# Strands and loops of a minibinder against Nostocaceae signal peptidase I

The target is signal peptidase I from Nostocaceae, and the binder is a 66-residue minibinder.

Target sequence: MKKSGVLLTIISMLGLLLQSCNNKYKFYWVPSEAMLPTVQVKDKLLVDTSSYYSQAPQRYDLVLFSPTEQLKKEQYTDPFIKRVVGLPGEKIEIKDGKIYINNQPIQENYILNGQKTLVDICPLEYTPYLSKPVIIPSNSYFMLGDNREKSYDSRCWGIVPKSNLIGKVVKILKY

Starting binder sequence: SLMAILEARDIEEGLRKALEWIKSQGIEVKGYKQVKPNIIRLIIYDGRFYLVRMPDGKYYLYKIWR

Predicted structure:
């Protein structure tokens, strides 16, 4: 018992040390419909936590991020997974059920069932962030779920600061 | 999305009925908070419910996904 416990402890500590020193990749499971069809509810995500140390997020990246201050006030404590759609300095708006960036529609082939992008999915508690056109602040990102009708995202609660980004999803592992 | 419309005489009864309805769906409520006089936010794992007293006097139960 004690000899077996010591061996298991040593193996666990060595595994933790190796993971801490060299492991920038982490697995996450975020059981949500918000990223359908791209991420299924039971899929696991391989996240590169070093992605944004020296590089900015790119448009269309799938990103894991910690709750914003607004989300913390709503008692969200676990990370979110969303797609980067708006970049710093860009004007973003909804027109005719589509996202416009700097007055031009963008290509969004990943949207579930070709759904329109609207703010009617936001809580009645407050005015949606994207109820009017917005200039995205410096070091801030506008995040959307691919399942536009079932995603609680930047349309409602606003931008995600770069400091909230945990990492880029680099692989989706089908369950 | 609108999940249910509840008949209640006041917001306390509306909350009780909302909790019963959510439980009937197999969903656990982690907590709730009245965020406006006519709005209660209910916390669940996969998002939130909002119980809203509308001008027609009825209580509307909305789900907001995560």
């Amino acid at each position: 018992m004690k000899k077996s416990g010591v061996l298991l402890t040593i193996i666990s500590m060595l595994g933790l040390l190796l993971q801490s020193c060299n492991n920038k990749y982490k697995f996450y499971w975020v059981p949500s419909e918000a990223m359908l069809p791209t991420v299924q509810v039971k899929d696991k995500l391989l996240v590169d936590t070093s992605s944004y140390y020296s590089q900015a997020p790119q448009r269309y990246d799938l990103v894991l991020f910690s709750p914003t201050e607004q989300l913390k006030k709503e008692q969200y404590t676990d990370p979110f997974i969303k797609r980067v759609v708006g970049l710093p300095g860009e004007k973003i708006e909804i027109k005719d059920g589509k996202i416009y960036i700097n007055n031009q529609p963008i290509q969004e082939n990943y949207i579930l069932n070709g759904q329109k992008t609207l703010v009617d999915i936001c809580p009645l508690e407050y005015t949606p962030y994207l109820s009017k056109p917005v200039i995205i602040p410096s070091n801030s990102y506008f995040m959307l779920g691919d399942n536009r009708e079932k995603s609680y995202d930047s349309r409602c609660w606003g931008i995600v600061p770069k400091s909230n980004l945990i990492g880029k999803v680099v692989k989706i592992l089908k369950y | 999305s609108l999940m249910a419309i509840l008949e209640a005489r006041d917001i306390e009864e509306g909350l009780r009925k909302a909790l019963e309805w959510i439980k009937s769906q197999g969903i656990e409520v982690k907590g709730y908070k009245q965020v406006k006089p006519n709005i209660i936010r209910l916390i669940i794992y996969d998002g939130r419910f909002y119980l809203v007293r509308m001008p027609d006097g009825k209580y509307y139960l909305y789900k907001i996904w995560r």

Every structure and every effect described here was computed by a structural model; the effects are likely, but none has been checked by experiment.

## The loop between strands 3 and 4

The first variant carried a single swap, Y45H, in the loop that links the binder's third and fourth strands. It was predicted to be beneficial, and it became the new template. In the starting design, Y45 rested against the target's P31. H45 made only slight contact with that residue, so the gain did not come from a larger interface here. One possible reading is that a bulky aromatic ring was not needed at this spot, and that a smaller, more polar side chain suited it better. The contacts alone do not settle the matter.

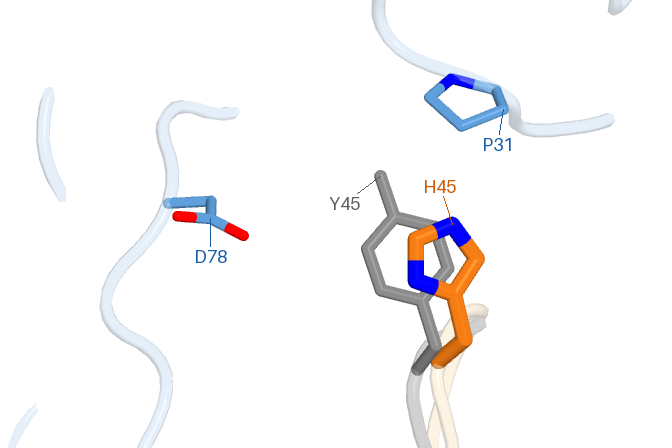
Close-up of Y45H with the target's P31 and D78; the old side chain is gray, the new one orange and the target's residues blue. In every panel, a dashed line is a polar contact in that particular model; the text counts only contacts that most of the models share.

## The middle of the sheet: positions 50 and 41

Next came Y50I, on strand 4. This variant was predicted to bind much worse than the template, which stayed as it was. Y50 had packed against the target's P123 and E125 and had also hydrogen-bonded to E125. I50 kept the contact with P123 but has no hydroxyl group with which to replace that hydrogen bond. The binder's I39 moved into contact with E125 instead. The change also reached a neighbor on the same strand: R48 gave up its side-chain hydrogen bonds to the backbone of the target's E74 and Q75, and formed a salt bridge with the E74 side chain and a contact with P123. The disturbance of R48 probably contributed to the predicted loss.

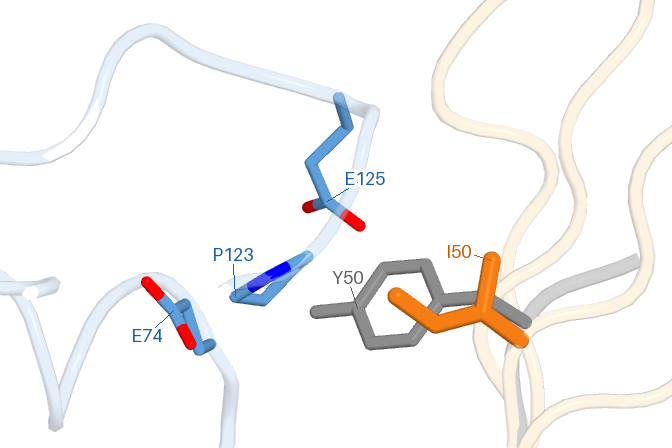
Close-up of Y50I with the target's E74, P123 and E125.

On strand 3, the swap was R41N. It too was predicted to be strongly deleterious, and the template was kept. R41 had lain against the target's E74 while forming a salt bridge with E125. N41 is shorter and uncharged; it lost E74 altogether and made only marginal contact with E125. Farther away, R48 again turned to a salt bridge with E74 and lost its bond to the backbone of Q75, while R66 lost its packing against D78 and a backbone-to-backbone hydrogen bond with Y152. The simplest inference is that this acidic patch of the target favors a positive charge at position 41, which asparagine cannot supply.

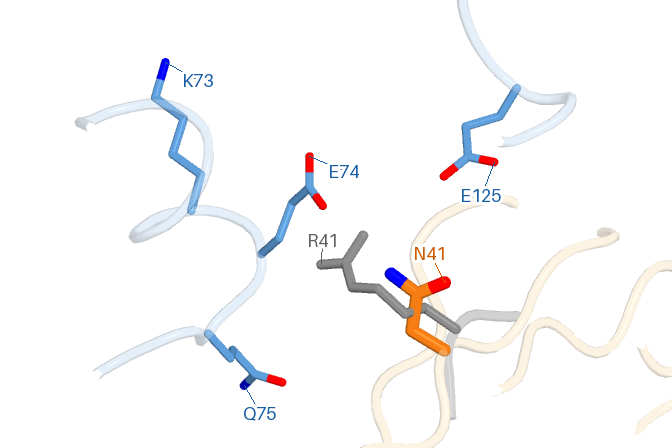
Close-up of R41N with the target's K73, E74, Q75 and E125.

## The C-terminal end: positions 66 and 62

R66 is the binder's last residue, just past strand 5. The variant R66H was predicted to bind worse than the template, and it was not carried forward. In the template, the R66 side chain packed against the target's Y76, D78 and F80 and hydrogen-bonded to the backbone of D78 and P79. The residue's own backbone bonded to K82 and Y152. H66 still touched Y76 and F80, and its backbone still bonded to K82, but the contact with D78, both side-chain hydrogen bonds and the link to Y152 were gone. Losing those side-chain hydrogen bonds is a likely reason for the drop.

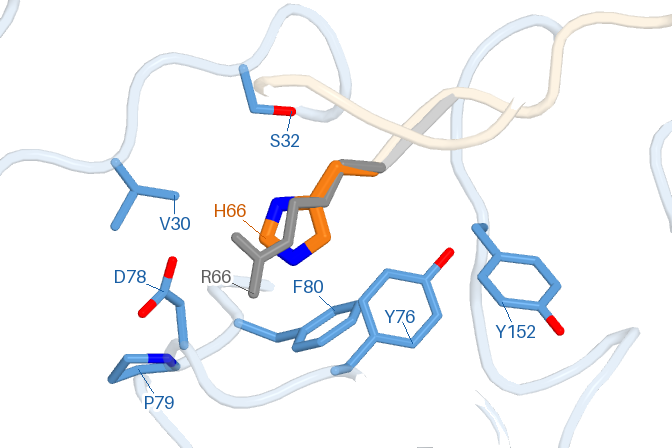
Close-up of R66H with the target's V30, S32, Y76, D78, P79, F80 and Y152.

The following variant combined two swaps, Y62F on strand 5 and R66Q at the C-terminus. Together they were predicted to be beneficial, and both entered the template. F62 kept the contact with the target's L124 that Y62 had made. Q66 lost D78 and the backbone link to Y152, but it stayed against Y76 and F80, held its side-chain hydrogen bond to the backbone of P79, and kept its own backbone bond to K82. Nearby, the binder's D46 and W65 both came into contact with the target's S32. Glutamine is uncharged yet can still hydrogen-bond, which may be why it served here. Since the swaps were made together, the gain cannot be assigned to either one.

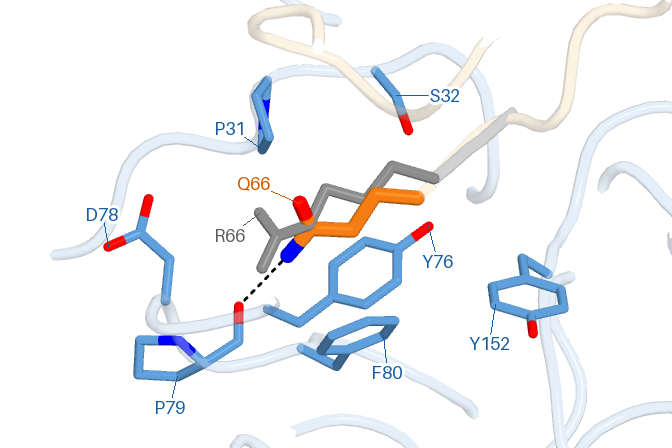
Close-up of R66Q with the target's P31, S32, Y76, D78, P79, F80 and Y152.

## Strands 3 and 4, and the loop at position 46

Two swaps on strand 4, R48P and V52W, were combined in the next variant. It was predicted to bind much worse, and the template did not change. In the template, the R48 side chain hydrogen-bonded to the backbone of the target's E74 and Q75 and packed against Y76, while V52 sat against L124. The model could not place the variant's side chains reliably, so there are no new contacts to compare. Proline certainly cannot make the hydrogen bonds that R48 made, which is a plausible part of the problem, but the share due to V52W is unknown.

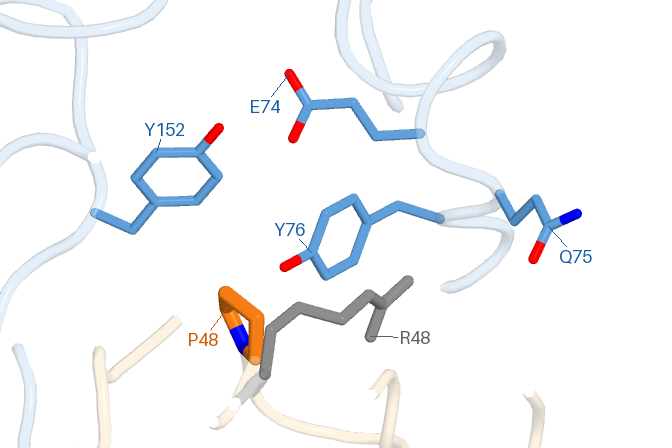
Close-up of R48P with the target's E74, Q75, Y76 and Y152.

Position 41 came up again with R41Y. The swap was predicted to be strongly deleterious, and R41 stayed in the template. Y41 found no lasting contact with the target, so both the packing against E74 and the salt bridge with E125 disappeared. The binder's K33 moved onto Q75 and I39 onto E125, while V35 let go of E125 and V52 of L124. A tyrosine is large but neutral, so size without positive charge apparently did not meet the need beside E74 and E125.

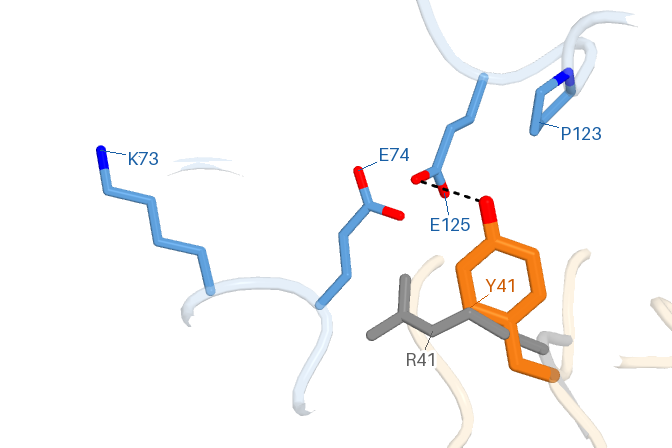
Close-up of R41Y with the target's K73, E74, P123 and E125.

R41H was then paired with D46L, the second swap lying in the loop between strands 3 and 4. The pair was predicted to bind much worse than the template, which was retained. H41 hydrogen-bonded to the target's E125, but the salt bridge and the packing against E74 were lost. L46 kept the contact that D46 had made with P31 and lost the one with S32. I39 again moved onto E125. The result fits the earlier variants at position 41, where giving up arginine also went with a large predicted loss, though the effect of D46L cannot be separated out.

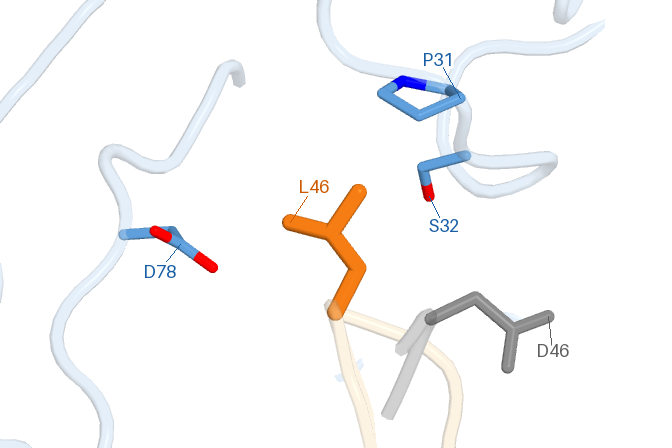
Close-up of D46L with the target's P31, S32 and D78.

## Strand 2 and the loop at position 45

The next pair was K36R, on strand 2, and H45N, in the loop where H45 had earlier replaced Y45. This variant was predicted to be deleterious, and neither swap was kept. R36 preserved the hydrogen bond that the K36 side chain had made to the backbone of the target's E125. N45 had no lasting contact with the target, but H45 had made little more than a slight one with P31. Elsewhere, W65 lost its contact with S32. These small differences do not clearly explain the result, nor do they show which swap was responsible.

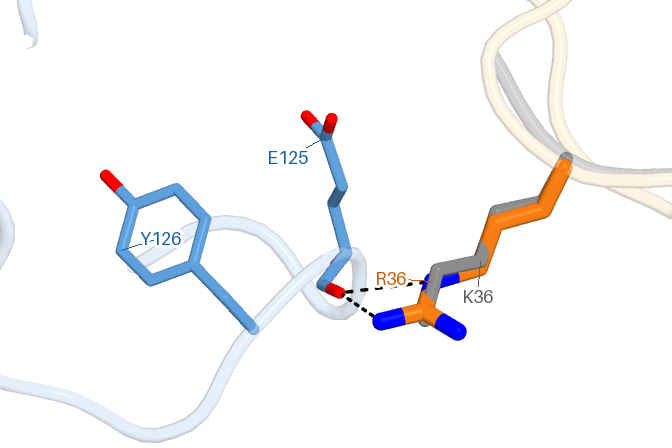
Close-up of K36R with the target's E125 and Y126.

## Strands 4 and 5: positions 52 and 65

V52Q and W65Q came together, placing a glutamine on strand 4 and another on strand 5. The variant was predicted to bind worse, and the template stood. On paper, the new side chains were busy. Q52 still packed against the target's L124 and added a hydrogen bond to its backbone. Q65 hydrogen-bonded to the backbone of E33 and touched E33, A34 and K150, in place of the contacts W65 had made with S32 and K150. But the binder's F62 lost L124 and I64 lost P123. One inference is that the added polar contacts did not make up for the hydrophobic ones lost. The two swaps were not tested apart here.

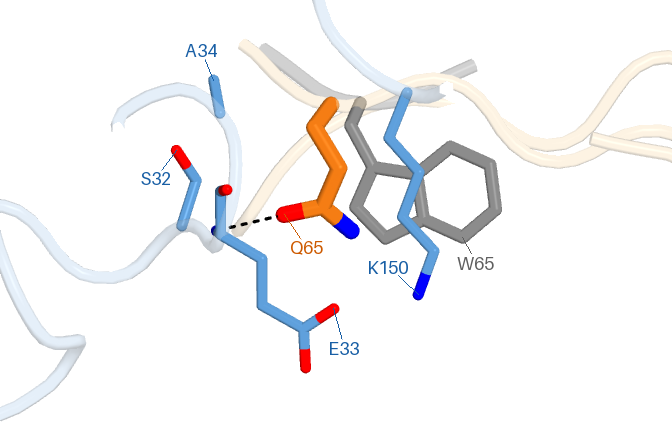
Close-up of W65Q with the target's S32, E33, A34 and K150.

## Strands 3 and 4 again: positions 43 and 48

On strand 3, I43L exchanged one hydrophobic side chain for another of the same size. It was predicted to bind worse, and I43 remained in the template. Both I43 and L43 packed against the target's Q75, and the only recorded loss was W65's contact with S32. The direct contacts therefore do not explain the drop; the different branching of the two side chains may matter.

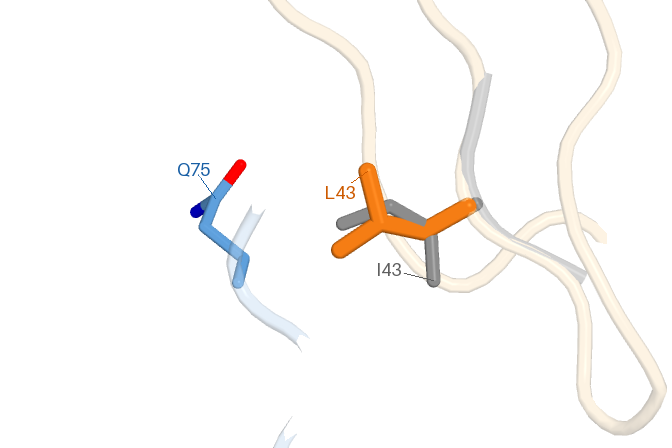
Close-up of I43L with the target's Q75.

R48M, on strand 4, was predicted to be strongly deleterious, and the template was unchanged. M48 stayed against the target's Y76 but lost both hydrogen bonds to the backbone of E74 and Q75. W65 also lost S32. Methionine is long enough to keep the packing but cannot make the hydrogen bonds, which suggests that the bonds, more than the packing, were what R48 contributed.

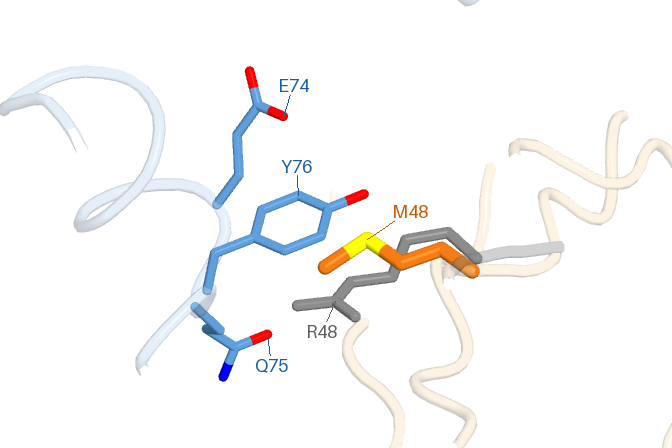
Close-up of R48M with the target's E74, Q75 and Y76.

## Strand 5: positions 64 and 65

The swap I64T, on strand 5, was predicted to be beneficial, and T64 joined the template. T64 packed against the target's P123 and Y152, just as I64 had. Around it, K36 came into contact with E125, and Q66 gained a side-chain hydrogen bond to the backbone of D78. In exchange, Y50 lost its packing against E125 and V52 lost L124. With gains and losses on both sides, the contacts give no clean explanation, though a smaller, more polar side chain was evidently tolerated between P123 and Y152.

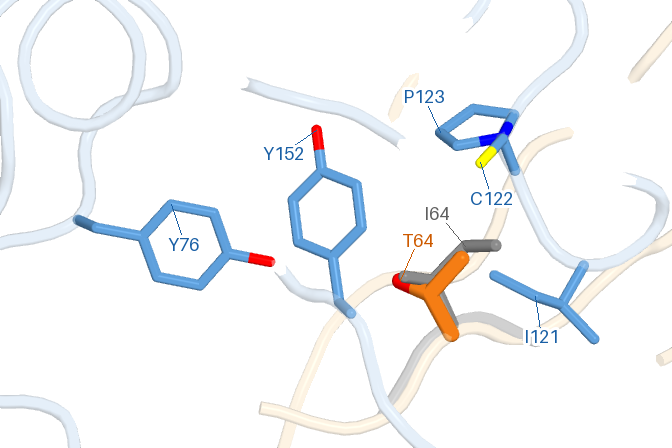
Close-up of I64T with the target's Y76, I121, C122, P123 and Y152.

Next door, W65E was predicted to bind much worse than the template, and W65 was kept. W65 had packed against the target's S32 and K150, with its backbone bonded to that of Y152. E65 kept the backbone link and the contact with K150, touched E33 and A34, and hydrogen-bonded to the backbone of E33. It also placed its negative charge close to that of E33, and this repulsion is a probable contributor. The binder's Q66 lost its contact with P31 as well.

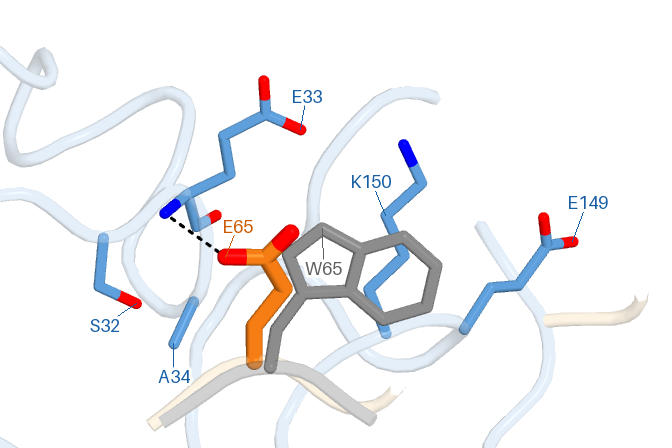
Close-up of W65E with the target's S32, E33, A34, E149 and K150.

## Position 48 and the N-terminus

R48K kept the positive charge on strand 4 but changed the group that carries it. It was nonetheless predicted to be strongly deleterious, and R48 stayed. K48 still packed against the target's Y76 and hydrogen-bonded to the backbone of E74, but the bond to the backbone of Q75 was gone. Charge alone was apparently not enough; arginine's larger polar group could serve both backbone sites at once.

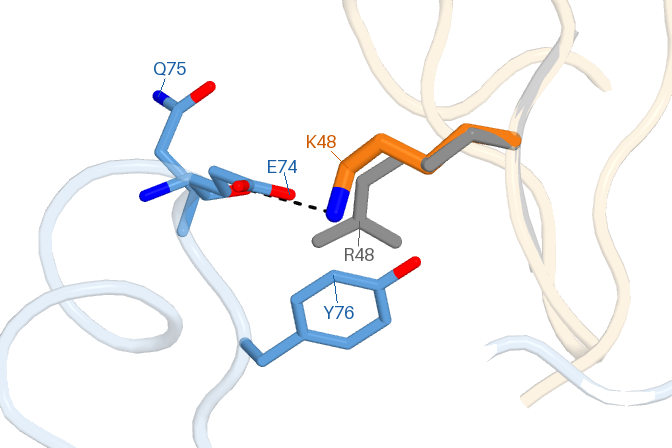
Close-up of R48K with the target's E74, Q75 and Y76.

S1A, at the start of strand 1, was predicted to be neutral, and the template was left as it was. S1 had only brushed the target's E149, and A1 had no lasting contact. With so little there to lose, a negligible effect is unsurprising.

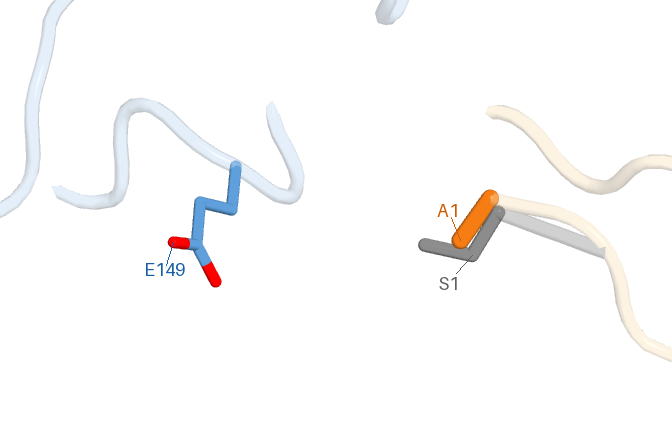
Close-up of S1A with the target's E149.

## The resulting design

The best design carried Y45H, Y62F, I64T and R66Q, and it was predicted to bind far better than the starting design.

Final binder sequence: SLMAILEARDIEEGLRKALEWIKSQGIEVKGYKQVKPNIIRLIIHDGRFYLVRMPDGKYYLFKTWQ

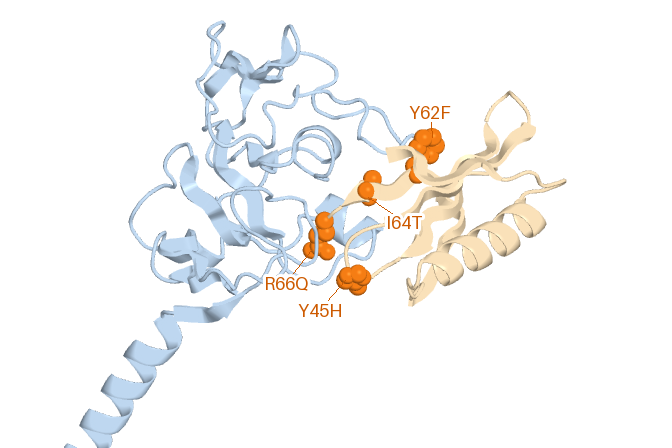
The whole final complex, with the target in pale blue, the binder in pale orange, and the side chains that differ from the start as orange spheres.

## What this target wants from a binder

The predictions most clearly favor arginine at two positions. R41 faces the target's acidic E74 and E125, and every replacement there was predicted to be much worse, although histidine was tried only alongside D46L. R48 reaches the backbone of E74 and Q75 while lying against Y76. Neither methionine nor lysine could stand in for it, and proline, tested with V52W, fared no better.

Around P123 and L124, the predictions favor a largely hydrophobic surface: I39, M54 and F62 against L124, with Y50 and T64 against P123. Y50 is best left as tyrosine rather than isoleucine. Position 64 accepts threonine, so not every side chain here must be greasy. I43, against Q75, is preferred to leucine for reasons the contacts do not reveal.

At the C-terminal end, W65 beside S32 and K150 looks worth keeping. A negative charge there, near E33, is best avoided, and glutamine was also unfavorable, though only in combination with V52Q. At position 66, a side chain that can hydrogen-bond to the backbone near D78 and P79 is favored. Glutamine did well there together with Y62F, whereas histidine did not.

The edges are less certain. Histidine is favored over tyrosine at position 45, the case against asparagine there is tied to K36R, and position 1 seems to matter little.